A lysine sitting just past a phenylalanine and a cysteine is the landmark of this site, on a WbuC-family cupin fold metalloprotein from a Poribacteria bacterium. The site also takes in the target's N-terminal strands and an arginine-rich stretch.

Target: MKNIESINLEVYVTREKICNISRAEIDFLKGKVNQTERKRIRLCTHKHLEDKLHEMFIVLSKETYIRPHKHVNRIESLHVIEGKARAVFFDEIGNIVQVVPLGDLNSESQFYCRIDEAIYHTILVDSEYFVFHESVEGPFCKSNTIFSSWSPDESDCMSTQEYICNLSRAVHLLK

Starting binder, a 63-residue minibinder: MKLDEEQANELAYLFDFEFDENGEISKKRLIRFLKGLYDHKKINLKHMSPKTARLVKSLLKEK

Modelled complex:
Amino acid sequence: MKNIESINLEVYVTREKICNISRAEIDFLKGKVNQTERKRIRLCTHKHLEDKLHEMFIVLSKETYIRPHKHVNRIESLHVIEGKARAVFFDEIGNIVQVVPLGDLNSESQFYCRIDEAIYHTILVDSEYFVFHESVEGPFCKSNTIFSSWSPDESDCMSTQEYICNLSRAVHLLK
Amino acid sequence: MKLDEEQANELAYLFDFEFDENGEISKKRLIRFLKGLYDHKKINLKHMSPKTARLVKSLLKEK
Repeated sequence: MKNIESINLEVYVTREKICNISRAEIDFLKGKVNQTERKRIRLCTHKHLEDKLHEMFIVLSKETYIRPHKHVNRIESLHVIEGKARAVFFDEIGNIVQVVPLGDLNSESQFYCRIDEAIYHTILVDSEYFVFHESVEGPFCKSNTIFSSWSPDESDCMSTQEYICNLSRAVHLLK
Repeated sequence: MKLDEEQANELAYLFDFEFDENGEISKKRLIRFLKGLYDHKKINLKHMSPKTARLVKSLLKEK
């Protein structure tokens, strides 16, 4: 794609200061996501970690593991572009406290979610691909993201897949 | 492995990488992770500081 640059297999950046994204960019990212080890790709429209507004288009697959995490001093929101998922929110010890069904604007699910507090959350992908736009306050500081101690490290593939399966079952039983 | 705060922040930003509970990472794990991200292509290092770029380049050369 001529309007985007690859930083690595999972991360792309837009080239232009006035940036426009279409189906073409989304389809390109969807074509690449399963070639990544973590089954996720982001296209960043911001340029530097020091930017005050970070915006990205994210593609996840059904196998993607997002370690439950919370943000301190960082407000974030997401808008669903394609697919279905569940946003799962947890208390401090890993109990489920809320589940939000996510889907695009043409679905019966929520297409928008804003997280304005430090609460552990993850995304469980239900469709083959899940595509969303994310806005997050910058500058980026790694200490503002806290990963849960009660969930597996992403490097342990067997534990992560087991965790996803167990979490999906737990969410299903809450209905 | 001991990283200064700027390098750790850049790695977390550019790679969406998780440090352990003590803010540390094993050299072996970091090498494995970086090789998964750059897996046989030219390495694009222009989006990081010179110090971090040298570290990433060095780690990618190891077996």

Every structure and effect described here came from computational prediction, and none was measured. Each trial made three swaps in the parent sequence, the best binder up to that point, so no single swap can take the credit or blame. Swapped residues are always the binder's, and their contact partners are the target's.

The first trial put asparagine in place of Gly23, methionine in place of Leu37 and proline in place of Lys42. Only Leu37, on the second helix, had steady contacts, lying against target Asn8 and Glu10 with a backbone bond to Leu9. The predicted call was enhanced binding, and this became the parent sequence. Met37 kept those contacts, Pro42 made none, and Asn23 hydrogen-bonded to target Lys142. That added polar link may explain the gain.

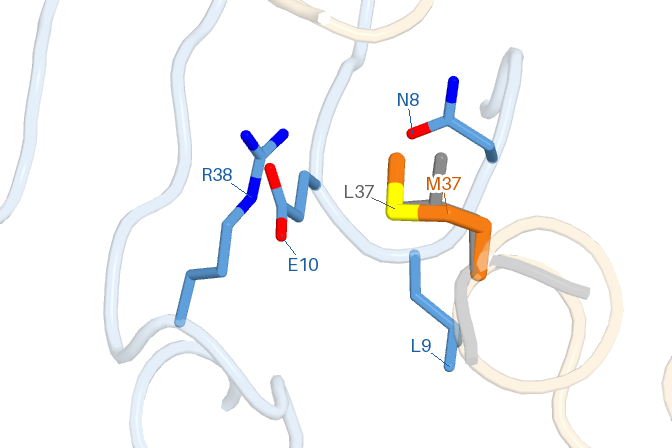
Methionine in place of Leu37 near target Asn8, Leu9, Glu10 and Arg38, with the old side chain gray, the new one orange and target residues blue. Only one of the repeated predictions is pictured each time, with dashes for its possible hydrogen bonds; the text counts only contacts that most of the models share.

Next came phenylalanine in place of Tyr13, serine in place of Asp20 and leucine in place of Phe33. Tyr13, on the first helix, hydrogen-bonded to target His46 and nestled against Leu49 and Phe140. Asp20 grazed Lys142, and Phe33 lay against Arg38. The predicted effect on binding was strongly detrimental. Phe13 touched more neighbors but had no hydroxyl for His46, while Leu33 lost Arg38. Either loss could have outweighed the extra packing.

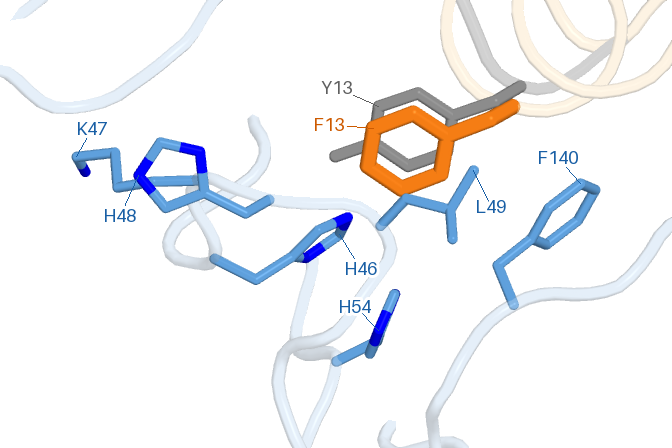
Phenylalanine in place of Tyr13 among target His46, Leu49, His54 and Phe140.

The third trial had aspartate in place of Asn9, asparagine in place of Asp39 and leucine in place of Lys46. Asn9 bonded to the backbone of target Phe140 and Lys142, Asp39 brushed Leu9, and Lys46 paired with Glu5. The computed effect on binding was negative. Asp9 held only Lys142, Asn39 settled against Leu9, and Leu46 gave up the salt bridge, a plausible cost beside an acidic target residue.

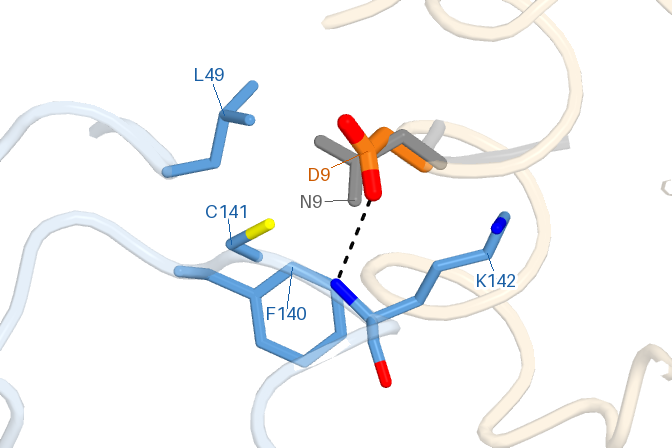
Aspartate in place of Asn9 beside target Phe140, Cys141 and Lys142.

Trial four used asparagine in place of both Tyr13 and Asp16, with isoleucine in place of Asp39. Besides Tyr13's bond to target His46 and Asp39's faint touch on Leu9, this involved the loop residue Asp16, which formed a salt bridge with Arg40. In the predictions it greatly underperformed the parent sequence. Asn13 no longer reached His46, neutral Asn16 lost Arg40, and Ile39 had no steady partner. Reach and charge probably both mattered.

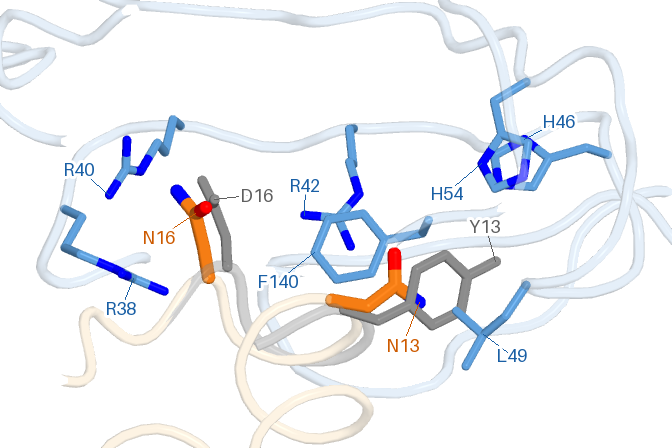
Asparagine in place of Tyr13 and Asp16, with target Arg40, Arg42, His46 and Phe140.

Then came arginine in place of Glu5, phenylalanine in place of Glu18 and asparagine in place of Gly36. The binder's Glu5 paired with target Lys142, and Gly36 skimmed Leu9 and Glu37. Glu18, in a loop, bridged to Arg67 and rested on Phe147, close to the like-charged Asp153. These swaps were predicted to hurt binding badly. No reliable binding arrangement emerged, so the new contacts are unknown. Removing acids that faced basic residues is a likely cause.

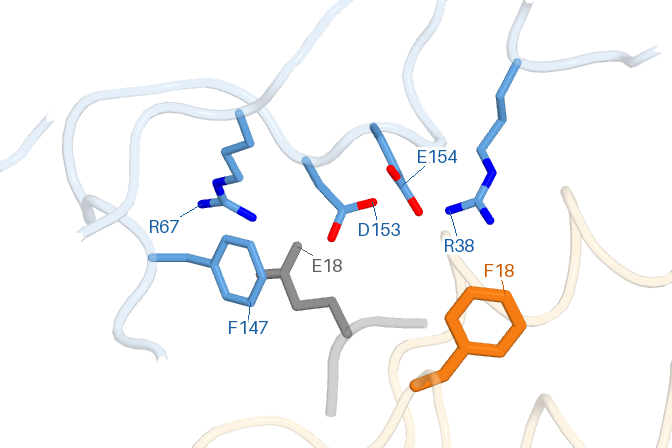
Phenylalanine in place of Glu18, laid onto the earlier design's pose near target Arg67, Phe147 and Asp153.

The sixth trial placed tryptophan in place of Phe15, leucine in place of Glu18 and glutamate in place of Lys46. Phe15 lay against target Asn8 with a backbone bond to Arg38, while Glu18 and Lys46 paired with Arg67 and Glu5. The prediction was sharply reduced binding. Again the binder could not be placed with confidence. Leucine cannot form an ion pair, and Glu46 might repel target Glu5.

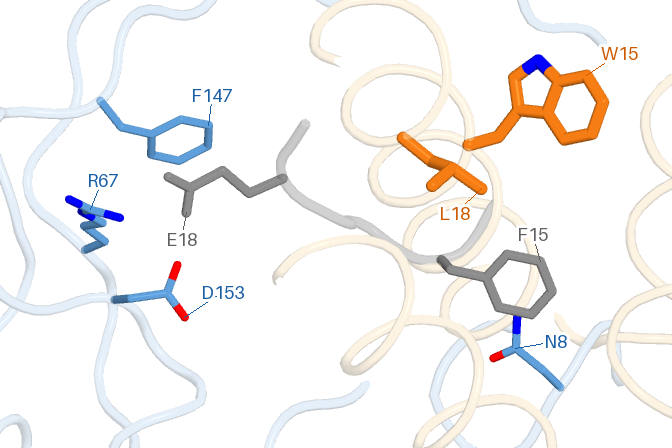
Tryptophan in place of Phe15 and leucine in place of Glu18, laid onto the earlier pose by target Asn8, Arg67 and Phe147.

Trial seven brought glutamine in place of Ala12, valine in place of Phe19 and glutamate in place of Lys41. Ala12 sat against target Phe140 and Lys142, Phe19 had no steady partner, and Lys41 leaned on Leu9. The modelled effect on binding was favorable, making this the parent sequence. Gln12 kept alanine's contacts, Val19 met Lys142, and Glu41 added a hydrogen bond to Ser6. The binder's Asp20 also gained a backbone bond to Lys142. Together these seem to have outweighed the loss of the Glu5 salt bridge to Lys142 and of Asn9's hold on Phe140.

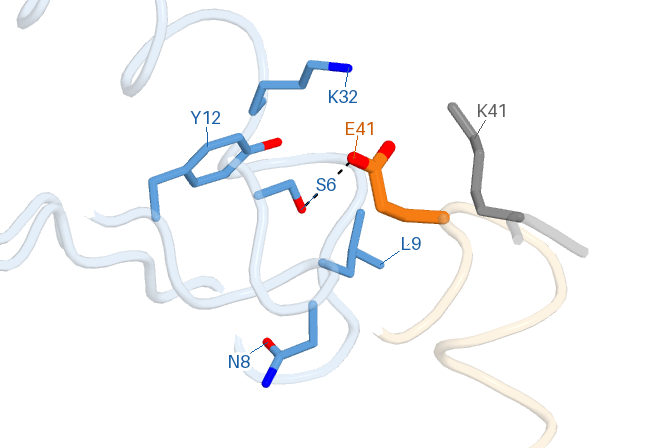
Glutamate in place of Lys41 near target Ser6, Leu9, Tyr12 and Lys32.

The eighth set was methionine in place of Asp16, arginine in place of Asp20 and glutamate in place of Phe33. The old residues engaged target Arg40, Lys142 and Arg38, respectively. The expected effect on binding was strongly negative. Met16 traded the salt bridge for packing on Arg42, Arg20 kept the backbone bond, and Glu33 left Arg38 and sat near Glu154. Lost pairing and new repulsion probably added up.

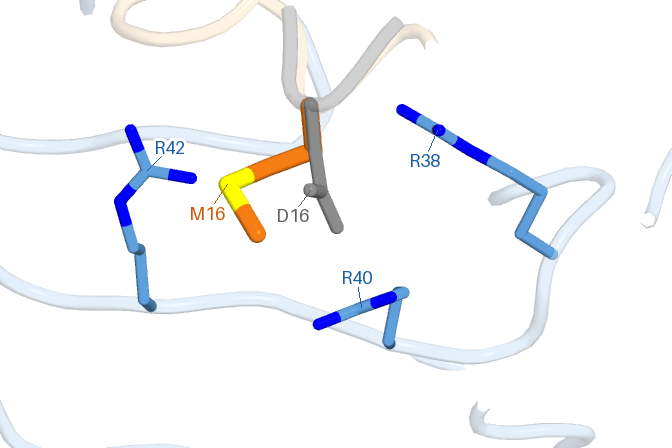
Methionine in place of Asp16 beside target Arg38, Arg40 and Arg42.

Trial nine had aspartate in place of Glu18, alanine in place of Arg29 and glycine in place of His40. Glu18 paired with target Arg67, Arg29 paired with Asp153 and touched Ser155, and His40 lay on Leu9. Predicted binding fell short of the parent sequence. Asp18 stayed on Phe147 but lost Arg67, apparently being one carbon too short. Ala29 and Gly40 made no steady contacts.

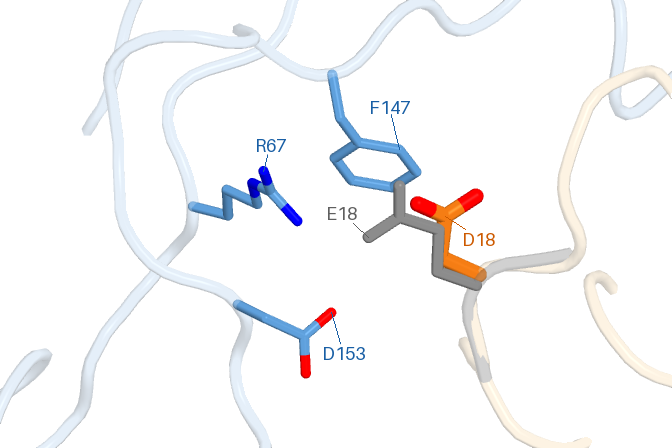
Aspartate in place of Glu18 with target Arg67, Phe147 and Asp153.

Next were valine in place of Ala8, tyrosine in place of Phe15 and methionine in place of Asp16. The originals met target Lys142, Asn8 and Arg40, in that order. The combination hurt predicted binding severely. Val8 and Tyr15 kept their predecessors' contacts, but Met16 again gave up Arg40 for Arg42. The missing salt bridge is a suspect, as is the binder's Leu14 losing its hold on target Ile7 and Asn8.

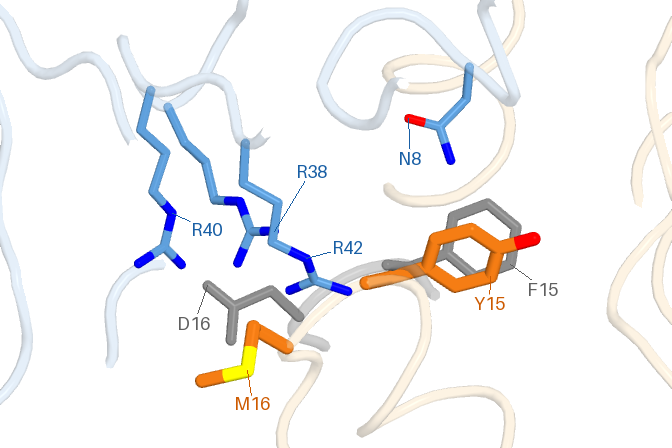
Methionine in place of Asp16 and tyrosine in place of Phe15, near target Asn8, Arg38, Arg40 and Arg42.

The eleventh trial put isoleucine in place of Leu11, arginine in place of Gly36 and valine in place of His40. Of these, only His40 had a steady contact, with target Leu9. The computed verdict was enhanced binding, and all three swaps passed into the parent sequence. Ile11 stayed off the target, Arg36 formed a salt bridge with Glu37, and Val40 touched both Leu9 and Gln35. The second helix had probably gained a broader grip.

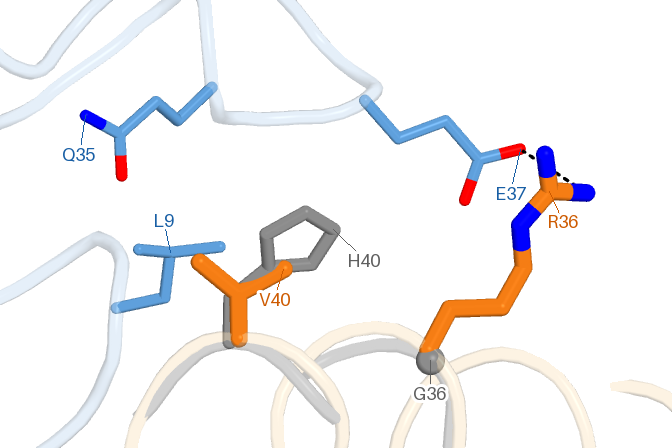
Valine in place of His40 and arginine in place of Gly36, facing target Leu9, Gln35 and Glu37.

Then came glycine in place of Asp16, histidine in place of Val40 and lysine in place of Pro42. Asp16 held target Arg38 and Arg40, Val40 met Leu9 and Gln35, and Pro42 only skirted Ser6 through Asn8. The predicted effect was very detrimental to binding. Gly16 kept just its backbone bond to Arg38, His40 lost Gln35, and Lys42 remained peripheral. Beyond the lost salt bridge, dropping a proline and adding a glycine may have loosened the loops.

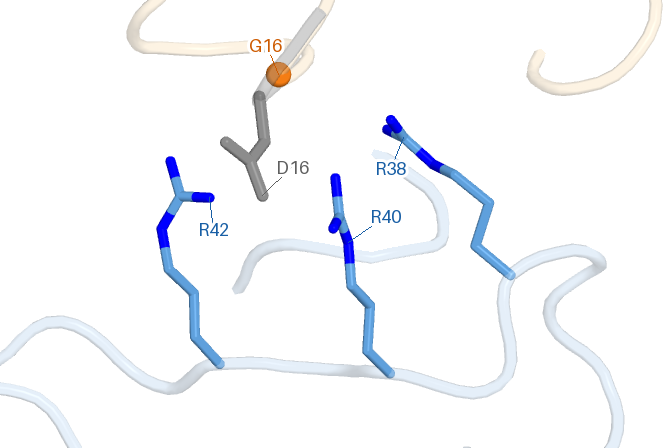
Glycine in place of Asp16 beside target Arg38, Arg40 and Arg42.

Trial thirteen used serine in place of Leu14, leucine in place of Arg29 and isoleucine in place of Phe33. Leu14 made a backbone bond to target Asn8, Arg29 paired with Asp153, and Phe33 covered Arg38. The modelled effect on binding was heavily negative. Ser14 kept its bond, Leu29 touched only Ser155, and Ile33 merely grazed Glu37. Besides the lost ion pair, this suggests that arginine's flat face prefers an aromatic partner.

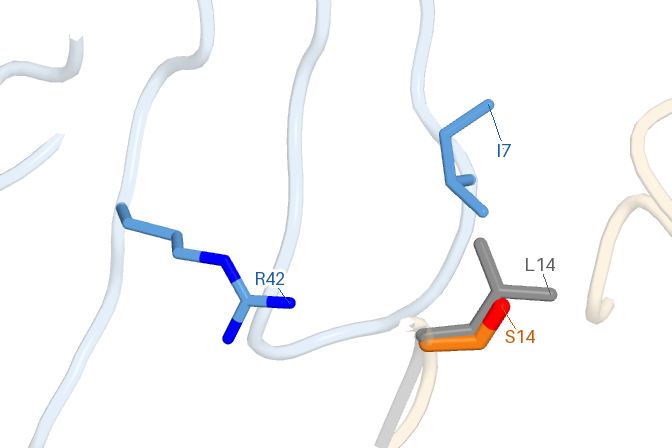
Serine in place of Leu14 near target Ile7 and Arg42.

The fourteenth trial had leucine in place of Glu18, lysine in place of Glu41 and leucine in place of His47. Glu18 paired with target Arg67. Glu41 by now bonded to Ser6 and Tyr12 and paired with Lys32, while His47 bonded to Glu5 and touched Ile7. Its computed standing was far below the parent sequence. No trustworthy pose was found, as with the earlier hydrophobic swaps at position 18, though all three changes removed polar partners.

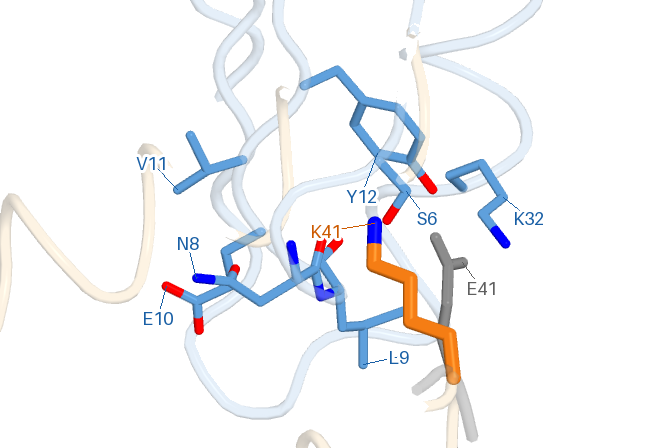
Lysine in place of Glu41, laid onto the earlier pose near target Ser6, Tyr12 and Lys32.

Next came leucine in place of Phe17, isoleucine in place of Val19 and tyrosine in place of Met37. Phe17 brushed target Arg38, Val19 touched Lys142, and Met37 spanned Asn8, Leu9 and Glu10. These were predicted to hurt binding greatly. Leu17 remained marginal, Ile19 kept Lys142, and Tyr37 lost Asn8 but hydrogen-bonded to Glu10. Such modest contact changes do not explain so large a drop.

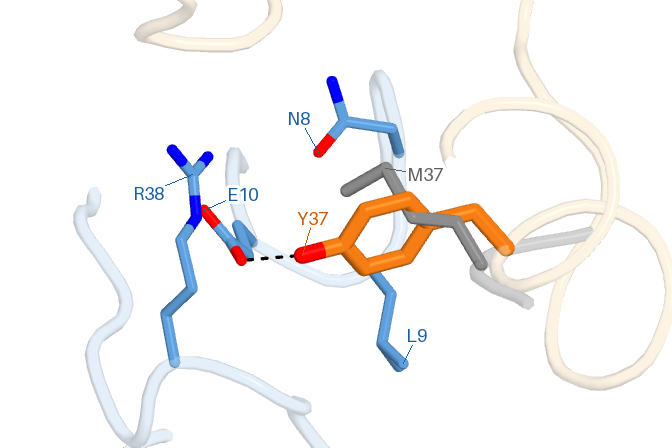
Tyrosine in place of Met37 against target Asn8, Leu9 and Glu10.

Trial sixteen put methionine in place of both Glu10 and Gln12, and leucine in place of Asp20. The binder's Glu10 had no steady partner, Gln12 lay on target Phe140 and Lys142, and Asp20 made a backbone bond to Lys142. The predicted call was much weaker binding. Met10 reached Leu49 and Met12 extended to Thr145 and Phe147, but Leu20 lost its bond and Val19 also slipped off Lys142. Extra hydrophobic contact apparently could not make up for that.

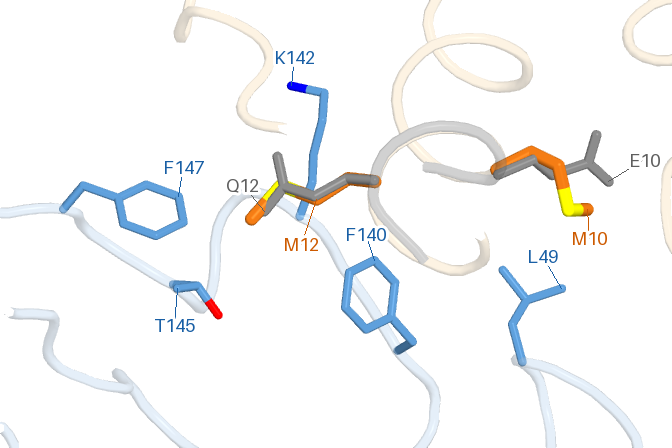
Methionine in place of Gln12 and Glu10, with target Leu49, Phe140, Lys142, Thr145 and Phe147.

Another set was glycine in place of Asp16, glutamate in place of Arg29 and lysine in place of Glu41. The old residues formed salt bridges with target Arg40, Asp153 and Lys32, respectively. The expected effect on binding was strongly unfavorable. All those bridges vanished, Glu29 had no steady contact, and Lys41 touched only Leu9. Poor charge matching across the site is the natural inference.

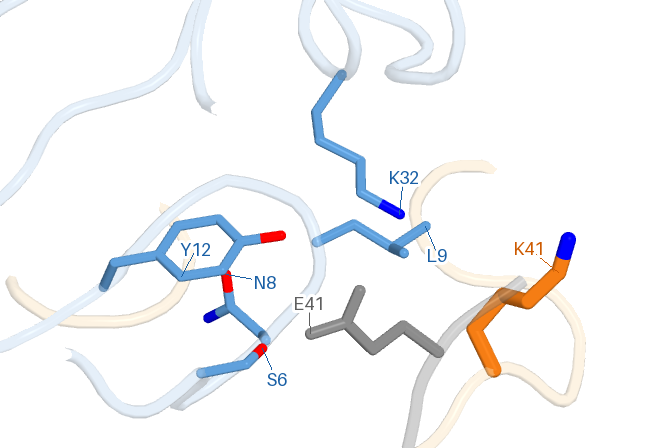
Lysine in place of Glu41 near target Ser6, Leu9, Tyr12 and Lys32.

Trial eighteen had glycine in place of Asp16, aspartate in place of Asn44 and alanine in place of His47. Asp16 paired with target Arg40, while Asn44 and His47 both hydrogen-bonded to Glu5, and Asn44 also to the Ser6 backbone. The computed effect on binding was negative. Asp44 and Ala47 still touched Ile7 but lost those bonds. Gly16 lacked the salt bridge yet kept backbone bonds to both Arg38 and Arg40, perhaps why this drop was milder than in the other trials at position 16.

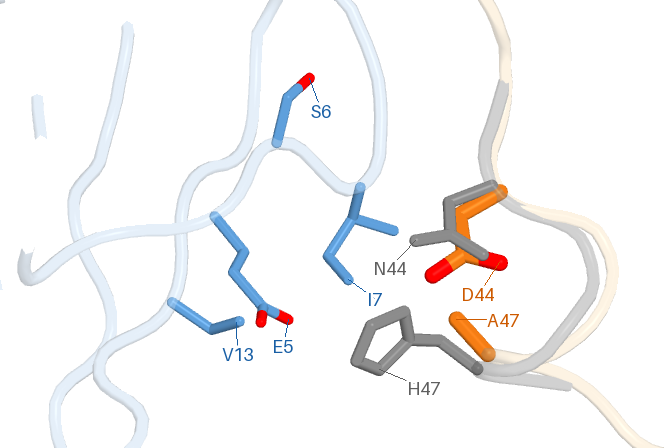
Aspartate in place of Asn44 and alanine in place of His47, beside target Glu5, Ser6 and Ile7.

The best design overall came from the eleventh trial and carried the swaps from trials one, seven and eleven. Its predicted binding was far better than the starting binder's, with a confidently modelled interface.

Final binder: MKLDEEQANEIQYLFDFEVDENNEISKKRLIRFLKRMYDVEPINLKHMSPKTARLVKSLLKEK

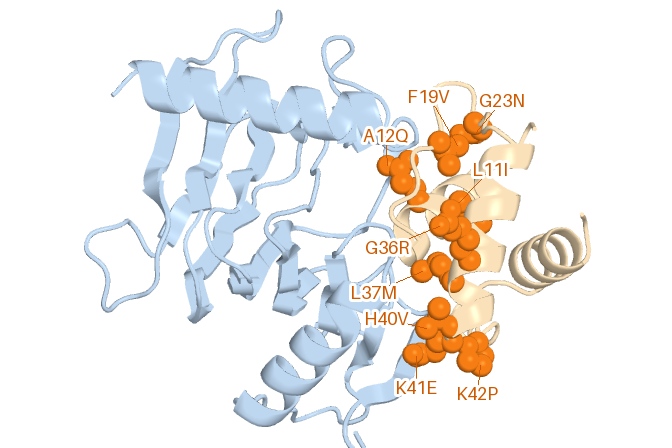
The whole final complex, with the target pale blue, the binder pale orange and side chains that differ from the start as orange spheres.

What the predictions favored for this target was matched charge with the right reach. That meant binder Asp16 for target Arg40, the longer Glu18 for Arg67 and Glu41 for Lys32, along with Arg29 for Asp153, Arg36 for Glu37 and Lys46 for Glu5. Hydrogen-bond donors at binder positions 44 and 47 also suited target Glu5.

Between those pairs, the favored designs kept Tyr13 with its hydroxyl toward target His46, and aromatic Phe33 against Arg38. They set Met37 and Val40 around target Leu9, and surrounded Lys142 with packing from Ala8, Gln12 and Val19 and hydrogen bonds from Asn9, Asp20 and Asn23.

With the caution that every swap was tested in company, the predictions argued against removing the acid at binder position 16, shortening Glu18 or making it hydrophobic, replacing Arg29 or Phe33, and giving up polar contacts for more hydrophobic surface.